Designing a minibinder against 5-carboxymethyl-2-hydroxymuconate isomerase

The starting design was a helical minibinder of 92 residues, set against 5-carboxymethyl-2-hydroxymuconate isomerase from Endozoicomonas. All structures and binding outcomes described here were computed, and none was measured.

Target sequence: MPHCIIEYSADIEQKYSIKELVSGIHQGALESGLFRAEDIKSRAFPCEYFQTAAPDQSFVHVTVRIMKGRTPAQKKGLSQKVLSAAEQIIPDVNILTVEILDIDTDSYSKRVVRKQCE

Starting binder sequence: HHHHEEDDEELFNKFNQGVMGKRAEEIQKIEDKEEFKKALAQLKKEADAAAKELAKKIKGEDPAEVIAEFRRMMKNYFGIAFGDNLERFAKQ

Predicted complex (target, then binder):
């Protein structure tokens, strides 16, 4: 953990680099000071079919799944840092939301095969 | 060349939750500038000591590199947790 999961209205690809969005949100999670660099995984998914309150209203929703036990203040600081990082990349997207979700830590399993150098 | 990181992640999460999370919330509530400064300085000292002890338990990594990472994380987190307090007190 953590996993940063980015769902976006596919129309934003016409204006913004999704690679940069993934990288910016990843960096925001890193800069929260809550996670080791090696533990953060980030990805994005286009929503090809979507509906919002207005025909041209775009959105990005970020779910950050974390191990349980952080305080409400830590989670709020995390969501604000991720939101701020995304705003720098996608300033004209109409709706940007960030959600912090605790996983069931007791059922969480992880395996790492090897560490790769850049 | 293979690493299993389950124990290391759990140890780190406990450090983050206990020393960093709960103590920071208590300190955020301090209204007196000098009392806040004292409490923050003590938290930084305790967190650094706890980070050093945690680094000894994390196997397969250089302790000096682990400690350096934890110090960067603490700096980033404390900037977030106490940013409003520090800004307010700097204007007094």
């Amino acid at each position: 953990m953590p996993h940063c999961i980015i769902e976006y209205s596919a129309d934003i690809e016409q204006k913004y680099s999704i690679k940069e969005l993934v990288s910016g949100i990843h960096q925001g999670a890193l800069e929260s000071g809550l996670f080791r660099a090696e533990d953060i995984k980030s990805r994005a998914f286009p929503c090809e079919y979507f509906q919002t309150a207005a025909p041209d209203q775009s959105f990005v929703h970020v779910t950050v799944r974390i191990m349980k036990g952080r305080t409400p203040a830590q989670k709020k600081g995390l969501s604000q840092k991720v939101l701020s990082a995304a705003e720098q990349i996608i300033p004209d997207v109409n709706i940007l939301t960030v959600e912090i979700l605790d996983i069931d830590t007791d059922s969480y399993s992880k395996r790492v095969v090897r560490k790769q150098c850049e | 060349h293979h690493h299993h990181e389950e124990d290391d992640e759990e140890l780190f999460n406990k450090f983050n939750q206990g020393v960093m999370g709960k103590r920071a919330e208590e300190i955020q509530k301090i209204e007196d500038k000098e009392e806040f400064k004292k409490a923050l300085a003590q938290l930084k000292k305790e967190a650094d000591a706890a980070a050093k002890e945690l680094a000894k338990k994390i196997k397969g990594e250089d302790p000096a590199e682990v400690i350096a990472e934890f110090r960067r994380m603490m700096k980033n987190y404390f900037g977030i947790a106490f940013g409003d307090n520090l800004e307010r007190f700097a204007k007094q």

The binder met the target mainly through its first and third helices. The first ran past the target's Met1, Leu34, Met67, Arg70 and Gln74, while the third lay along the target's Ser32 to Ala37 and reached its Lys81. The target's Arg36 sat among the binder's Phe12, Glu61, Glu69, Phe70 and Met73.

Each variant was built on, and compared with, the best design so far, called the incumbent. Replaced residues are always the binder's, and the partners they touch are the target's.

1. The first replacement was asparagine 13 to leucine, in the first helix. Asn13 had packed against Met67 and hydrogen-bonded to Arg70. The change was predicted to be neutral, so the starting design remained the incumbent. Leu13 lay against both residues, and its nonpolar contact may have offset the lost bond.

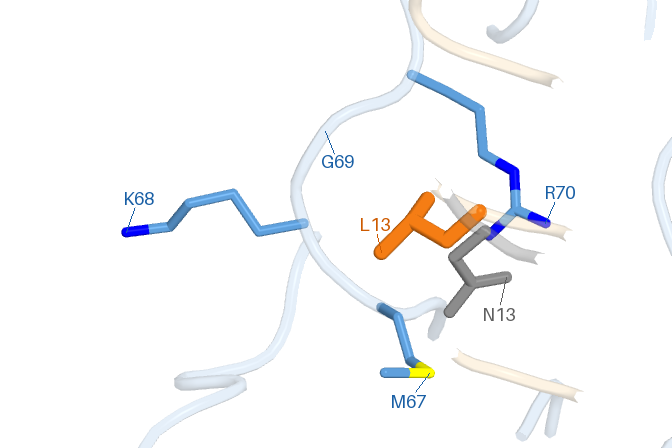
Asparagine 13 to leucine near target Met67 and Arg70, with the old side chain gray, the new one orange and target residues blue. Throughout, dashed lines are the polar contacts of just the one model drawn; only those that persist from model to model count as bonds in the text.

2. Histidine 4 to aspartate altered a loop residue with no lasting target contact. Computed binding hardly moved, and the replacement was dropped. Asp4 found no partner either, which probably explains why the added charge mattered little.

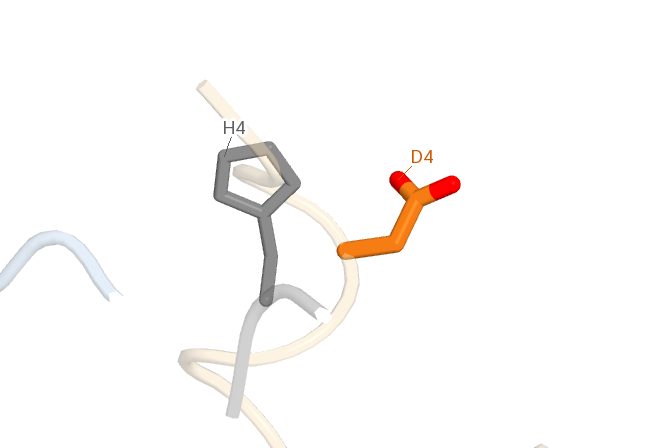
Histidine 4 to aspartate, with the old binder laid onto the new pose and no target residue near enough to draw.

3. In the third helix, isoleucine 80 to asparagine replaced a side chain resting on Ser32, Gly77 and Lys81. The modelled interaction got stronger, and this variant became the incumbent. Asn80 hydrogen-bonded to Lys81 and to the backbone of Glu31 and Ser32, while still packing against Lys81. An amide can both donate and accept hydrogen bonds, so it probably suited this polar patch better than a hydrocarbon did.

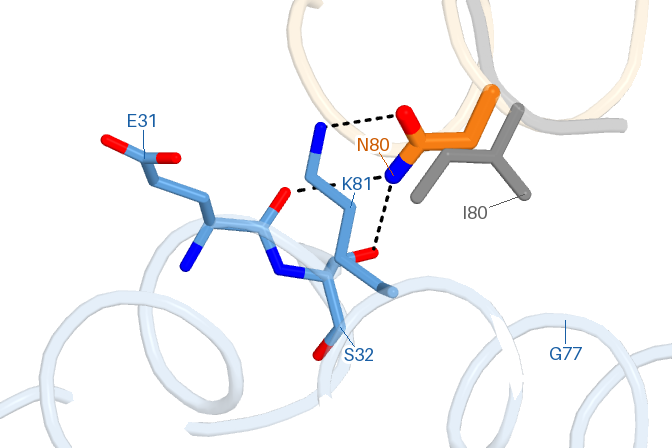
Isoleucine 80 to asparagine, with target Glu31, Ser32, Gly77 and Lys81.

4. Glycine 21 to alanine added a methyl group where the first helix grazed Thr71 and Gln74. This was computed to be unfavorable and was discarded. Ala21 made the same faint contacts, but the binder's Asn16 and Gln17 lost hydrogen bonds to Gln74 and Gly69, respectively. Even a methyl group may have disturbed the seating of the helix.

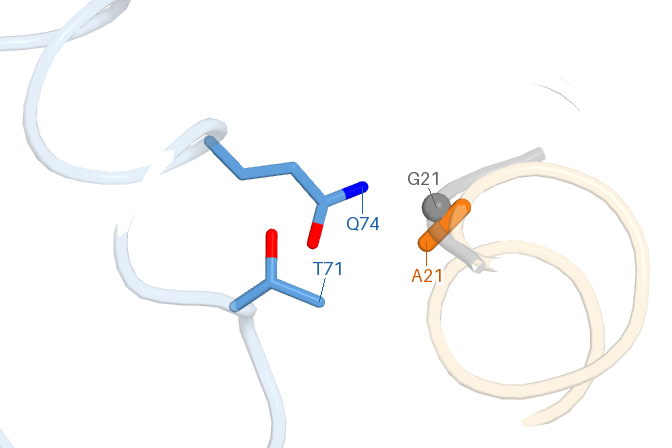
Glycine 21 to alanine, with target Thr71 and Gln74.

5. Next came glutamate 69 to proline, in the third helix. Glu69 had packed and formed a salt bridge with Arg36, and hydrogen-bonded to the Ala37 backbone. Computed binding went down sharply, and the incumbent stood. Pro69 held no steady contact, and the binder's Glu61 also lost its bridge to Arg36. Proline lacks a backbone amide hydrogen, so helix distortion may have compounded these losses.

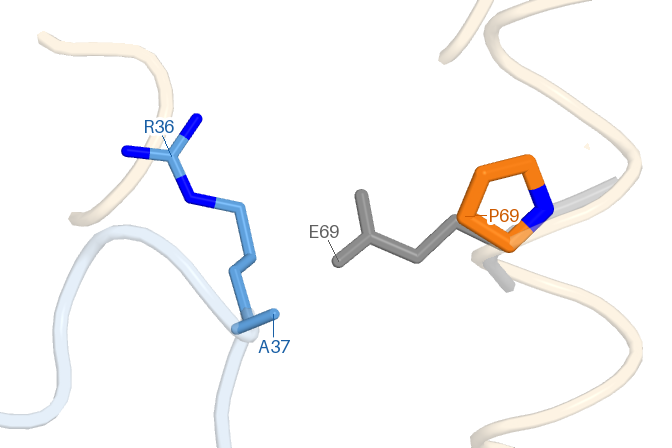
Glutamate 69 to proline, with target Arg36 and Ala37.

6. This variant combined glutamate 9 to aspartate with isoleucine 58 to glutamate. Glu9, in the first helix, had hydrogen-bonded to the Met1 backbone, packed on Met1 and Met67, and formed a salt bridge with Lys110 despite the nearby Asp39. Ile58, in a loop, had only brushed Arg36. The pair was inferior by the score and was set aside. Asp9 kept Met1 but lost Met67 and Lys110, while Glu58 gained a bridge to Arg36. Shorter reach at position 9 was a plausible cause, though neither replacement was tested alone.

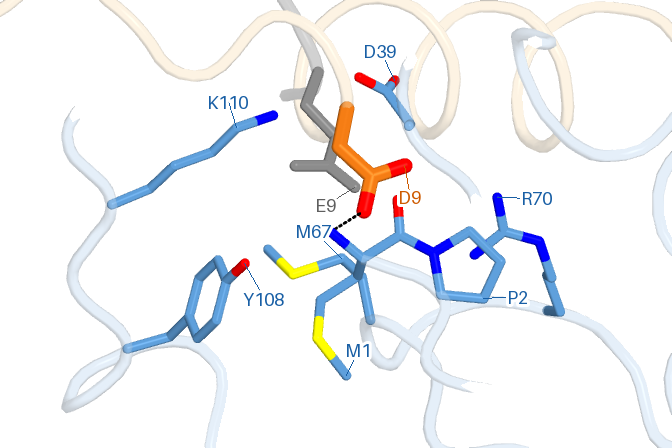
Glutamate 9 to aspartate, with target Met1, Asp39, Met67 and Lys110.

7. Glutamate 5 to aspartate was paired with asparagine 16 to phenylalanine. Glu5 was a loop residue without a steady partner. Asn16, in the first helix, had hydrogen-bonded to the Leu34 backbone and, through its own backbone, to Gln74. The variant was superior by the score, and both replacements were carried forward. Phe16 packed against Leu34, the binder's Gln17 bonded to Gln74, and its Glu69 lost the bridge to Arg36. Since Asp5 stayed clear of the target, the ring covering a nonpolar side chain seemed the likelier cause, although this pair could not establish that.

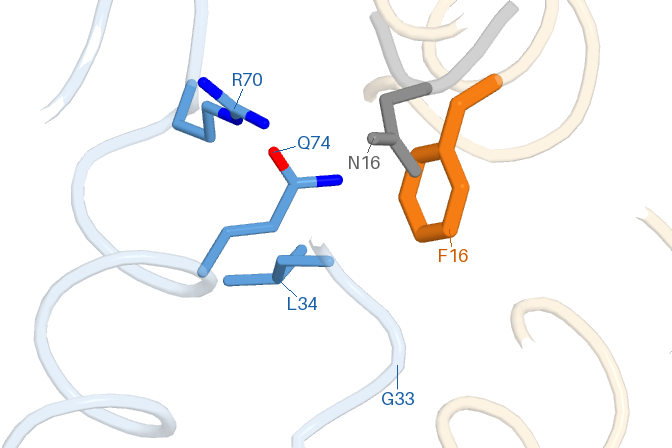
Asparagine 16 to phenylalanine, with target Gly33, Leu34, Arg70 and Gln74.

8. Phenylalanine 16 to leucine then changed only the residue lying against Leu34. The modelled interaction got weaker, and Phe16 was retained. Leu16 still touched Leu34, so nonpolar character alone appeared insufficient. The broader aromatic ring probably filled the site more fully.

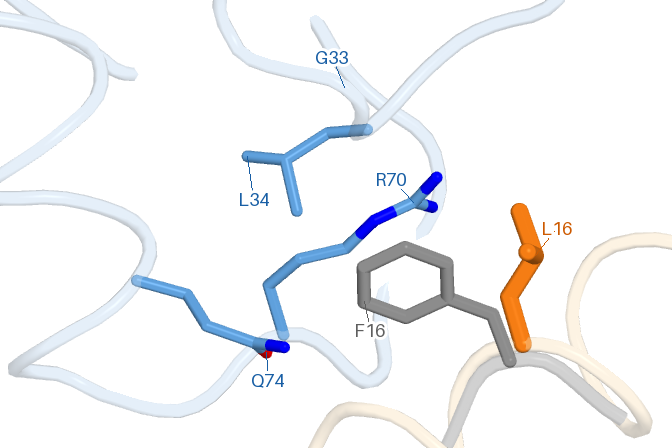
Phenylalanine 16 to leucine, with target Gly33, Leu34, Arg70 and Gln74.

9. Phenylalanine 12 to isoleucine came with glutamate 61 to lysine. Phe12, in the first helix, had packed on Arg36, while Glu61, in a loop, had formed a salt bridge with Arg36 close to the like-charged Glu38. Together they were predicted to be neutral, and neither was kept. Ile12 preserved the packing, and Lys61 paired with Glu38 but sat near the positive Arg36 and Arg114. The binder's Asp8 took up a bridge to Arg36, so the electrostatic changes may have balanced.

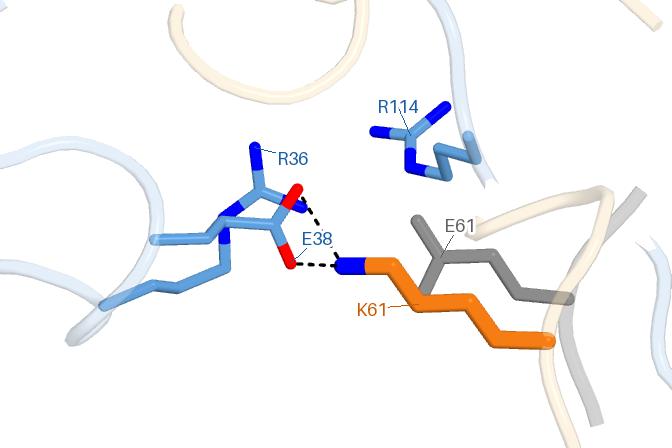
Glutamate 61 to lysine, with target Arg36, Glu38 and Arg114.

10. Phenylalanine 12 to isoleucine, at the Arg36 contact, was tried again with glycine 60 to glutamate, at a loop position that skimmed Arg114. The combination was computed to be strongly unfavorable and was rejected. Ile12 still met Arg36, Glu60 had no steady partner, and the binder's Phe16 left Leu34. Because Ile12 had been tolerated in the previous pairing, suspicion fell on the loss of glycine, which permits unusual loop conformations, but that replacement was not isolated.

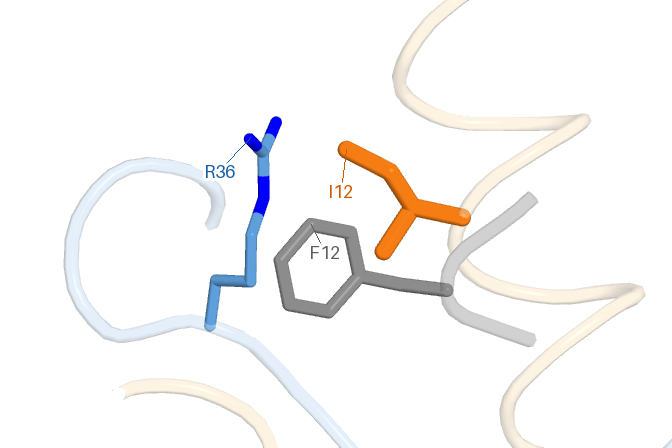
Phenylalanine 12 to isoleucine, with target Arg36.

11. Isoleucine 58 to tyrosine enlarged a loop residue that had no regular contact in the incumbent. By the score the two designs were about level, and Ile58 stayed. Tyr58 hydrogen-bonded to Arg36, but the binder's Glu61 lost its bridge there and its Phe16 lost Leu34. Gains and losses may have cancelled.

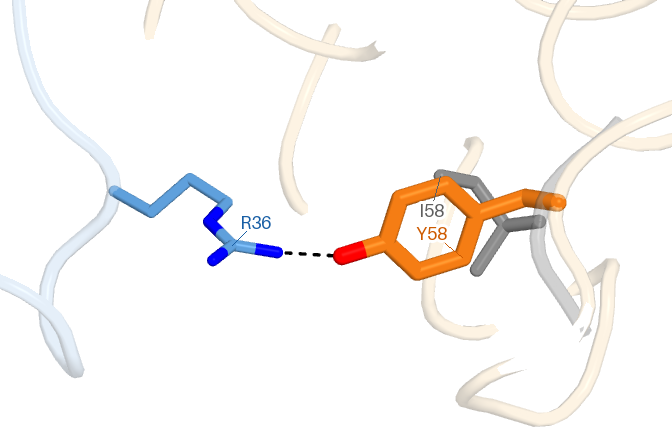
Isoleucine 58 to tyrosine, with target Arg36.

12. Aspartate 7 to alanine accompanied phenylalanine 16 to asparagine. Asp7, in a loop, had made slight contact with Lys110, and Phe16 had covered Leu34. Computed binding went down, leaving the incumbent in place. Ala7 had no steady contact, and Asn16 regained its bond to the Leu34 backbone in place of the ring's packing. This again fitted a preference for the ring, although Ala7 may have contributed.

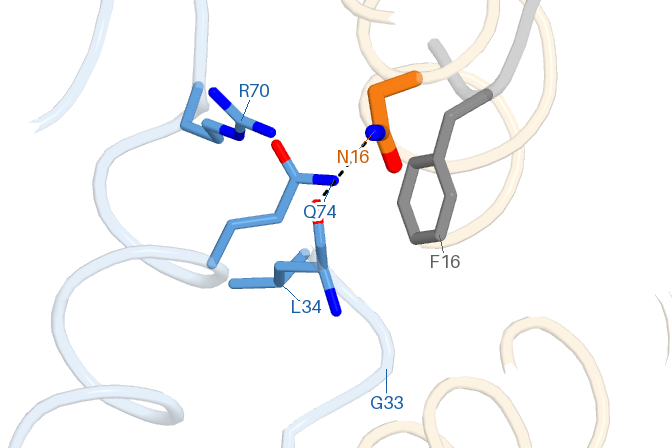
Phenylalanine 16 to asparagine, with target Gly33, Leu34, Arg70 and Gln74.

13. Glutamate 9 to arginine reversed the charge of the residue touching Met1, Asp39, Met67 and Lys110. The replacement was predicted to be deleterious and was not adopted. Arg9 formed salt bridges with Glu38 and Asp39, but gave up Met1 and Met67 and lay near the positive Lys110 and Arg114. The new ion pairs apparently could not make up for the lost fit.

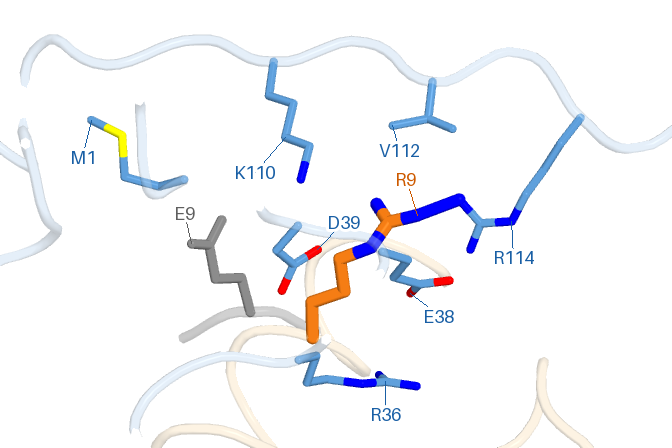
Glutamate 9 to arginine, with target Met1, Glu38, Asp39, Lys110 and Arg114.

14. Asparagine 76 to glutamine lengthened a third-helix residue lying against Glu31. The modelled interaction was essentially unchanged, and so the incumbent remained. Gln76 made the same contact, suggesting that this position had room for either amide.

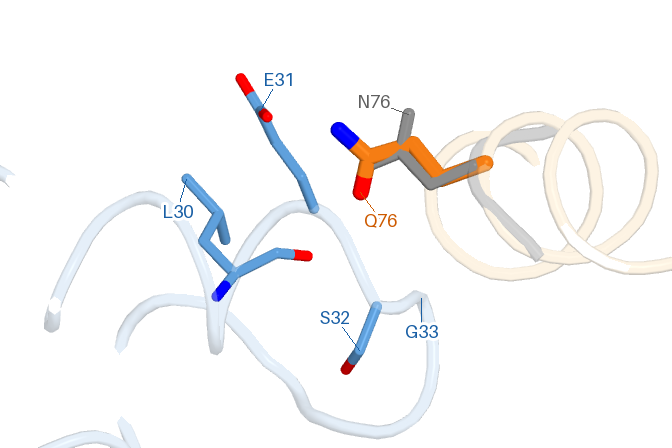
Asparagine 76 to glutamine, with target Leu30, Glu31, Ser32 and Gly33.

15. Leucine 11 to phenylalanine was combined with glutamate 61 to lysine. Leu11, in the first helix, had no steady target contact, whereas Glu61 had paired with Arg36. The variant proved inferior by the score and was dropped. Lys61 again switched to Glu38, and Phe11 found no partner. Since Lys61 had been tolerated in variant 9, the bulkier Phe11 may have disturbed the binder's own packing, but the contacts did not settle this.

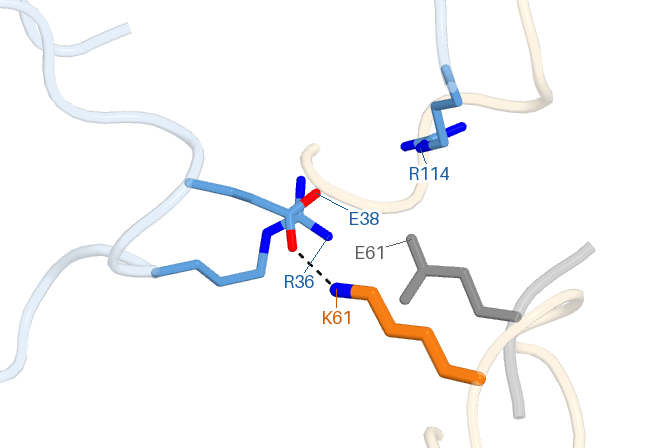
Glutamate 61 to lysine, with target Arg36, Glu38 and Arg114.

16. Histidine 1 to glycine, at the binder's unengaged terminus, came with glutamate 9 to glutamine, at the site between Met1, Met67 and Lys110. Computed binding held steady, and neither was carried forward. Gly1 made a backbone-to-backbone hydrogen bond with Arg114. Gln9 kept the Met1 bond and the packing on both methionines, losing the Lys110 bridge along with the repulsion from Asp39. Length and hydrogen bonding thus seemed more important than negative charge, unless Gly1 masked a loss.

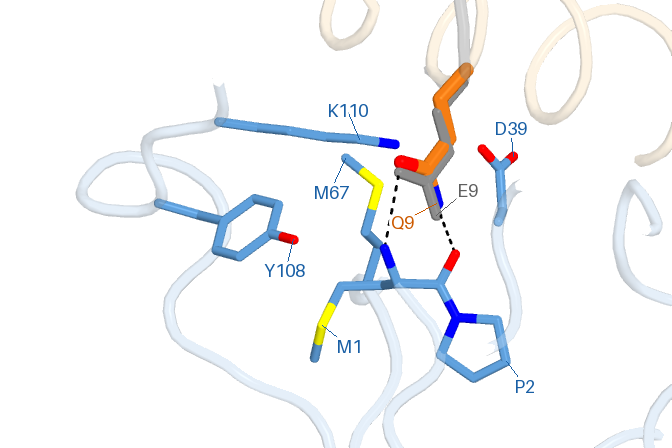
Glutamate 9 to glutamine, with target Met1, Asp39, Met67 and Lys110.

17. Glutamate 9 to lysine was joined by tyrosine 77 to phenylalanine. Glu9 had engaged the methionines and Lys110, while Tyr77, in the third helix, had rested on Leu34 and Gln74. The modelled interaction got much weaker, and the variant was discarded. Phe77 kept its packing and added Gly33, whereas Lys9 lost the methionines and faced the like-charged Lys110. Lys9 was the likelier cause, given the arginine result, though the missing tyrosine hydroxyl could also have mattered.

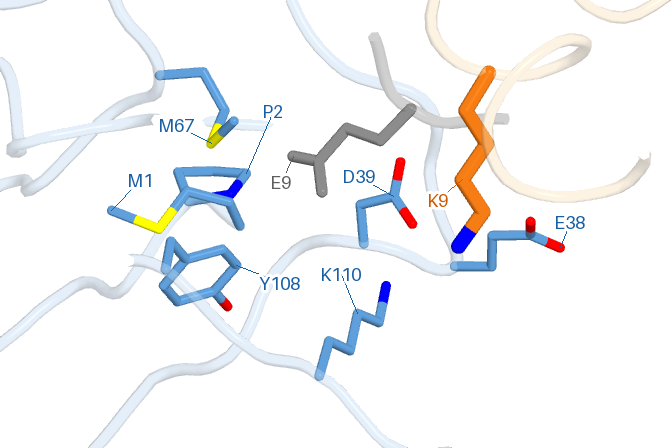
Glutamate 9 to lysine, with target Met1, Asp39, Met67 and Lys110.

18. Arginine 72 to valine replaced a third-helix residue hydrogen-bonded to the Phe35 backbone. The effect was predicted to be neutral, and Arg72 stayed. Val72 made no lasting contact, but the binder's Glu69 recovered its bridge to Arg36, which may have compensated.

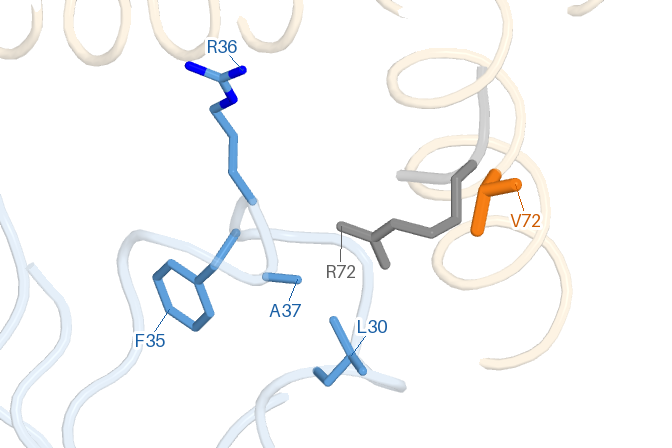
Arginine 72 to valine, with target Leu30, Phe35, Arg36 and Ala37.

19. Glutamate 9 to arginine and glutamate 61 to arginine together replaced the salt-bridge partners of Lys110 and Arg36. The pair was predicted to be severely deleterious and was rejected. The model could not place this variant reliably, so no new contacts could be assigned. Turning positive charges toward both basic residues plausibly compounded the penalty seen with Arg9 alone.

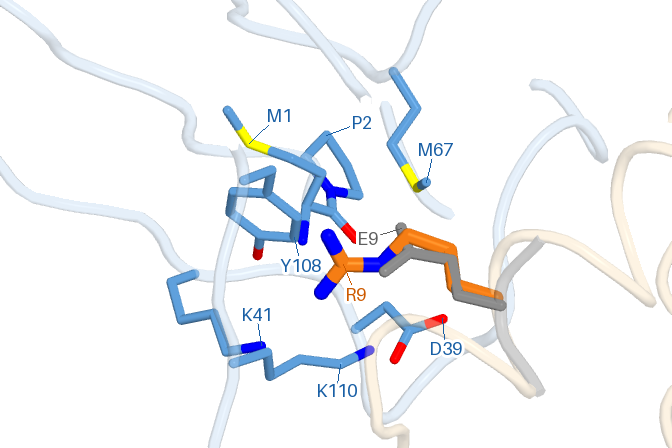
Glutamate 9 to arginine, with the variant laid onto the earlier design's pose near target Met1, Asp39, Met67 and Lys110.

The best design overall was variant 7, which carried glutamate 5 to aspartate, asparagine 16 to phenylalanine and isoleucine 80 to asparagine. It was superior to the start by the score, and its interface was predicted with confidence.

Final binder sequence: HHHHDEDDEELFNKFFQGVMGKRAEEIQKIEDKEEFKKALAQLKKEADAAAKELAKKIKGEDPAEVIAEFRRMMKNYFGNAFGDNLERFAKQ

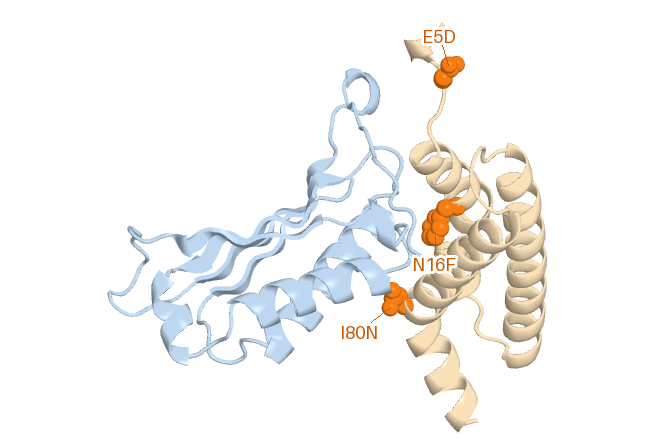
The whole final complex, with the target pale blue, the binder pale orange and the side chains that differ from the start as orange spheres.

For this target, the predictions favored an aromatic ring at binder position 16, over the target's Leu34, and a hydrogen-bonding amide at position 80, facing the target's Glu31, Ser32 and Lys81. Position 9 was best served by glutamate, or apparently glutamine, long enough to reach both Met1 and Met67 on the target. The target's Arg36 was enclosed by the binder's nonpolar Phe12 and Met73 and acidic Glu61 and Glu69, with Tyr77 covering the neighboring target surface, although not all of these were tested individually. Binder positions 4, 13, 58, 72 and 76 tolerated the single replacements tried.

The predictions argued against a positive charge at binder position 9, especially with another at 61, against proline at 69, and against even a methyl group at 21. Aspartate at 9, glutamate at 60 and phenylalanine at 11 were also suspect, though each was seen only in a pair.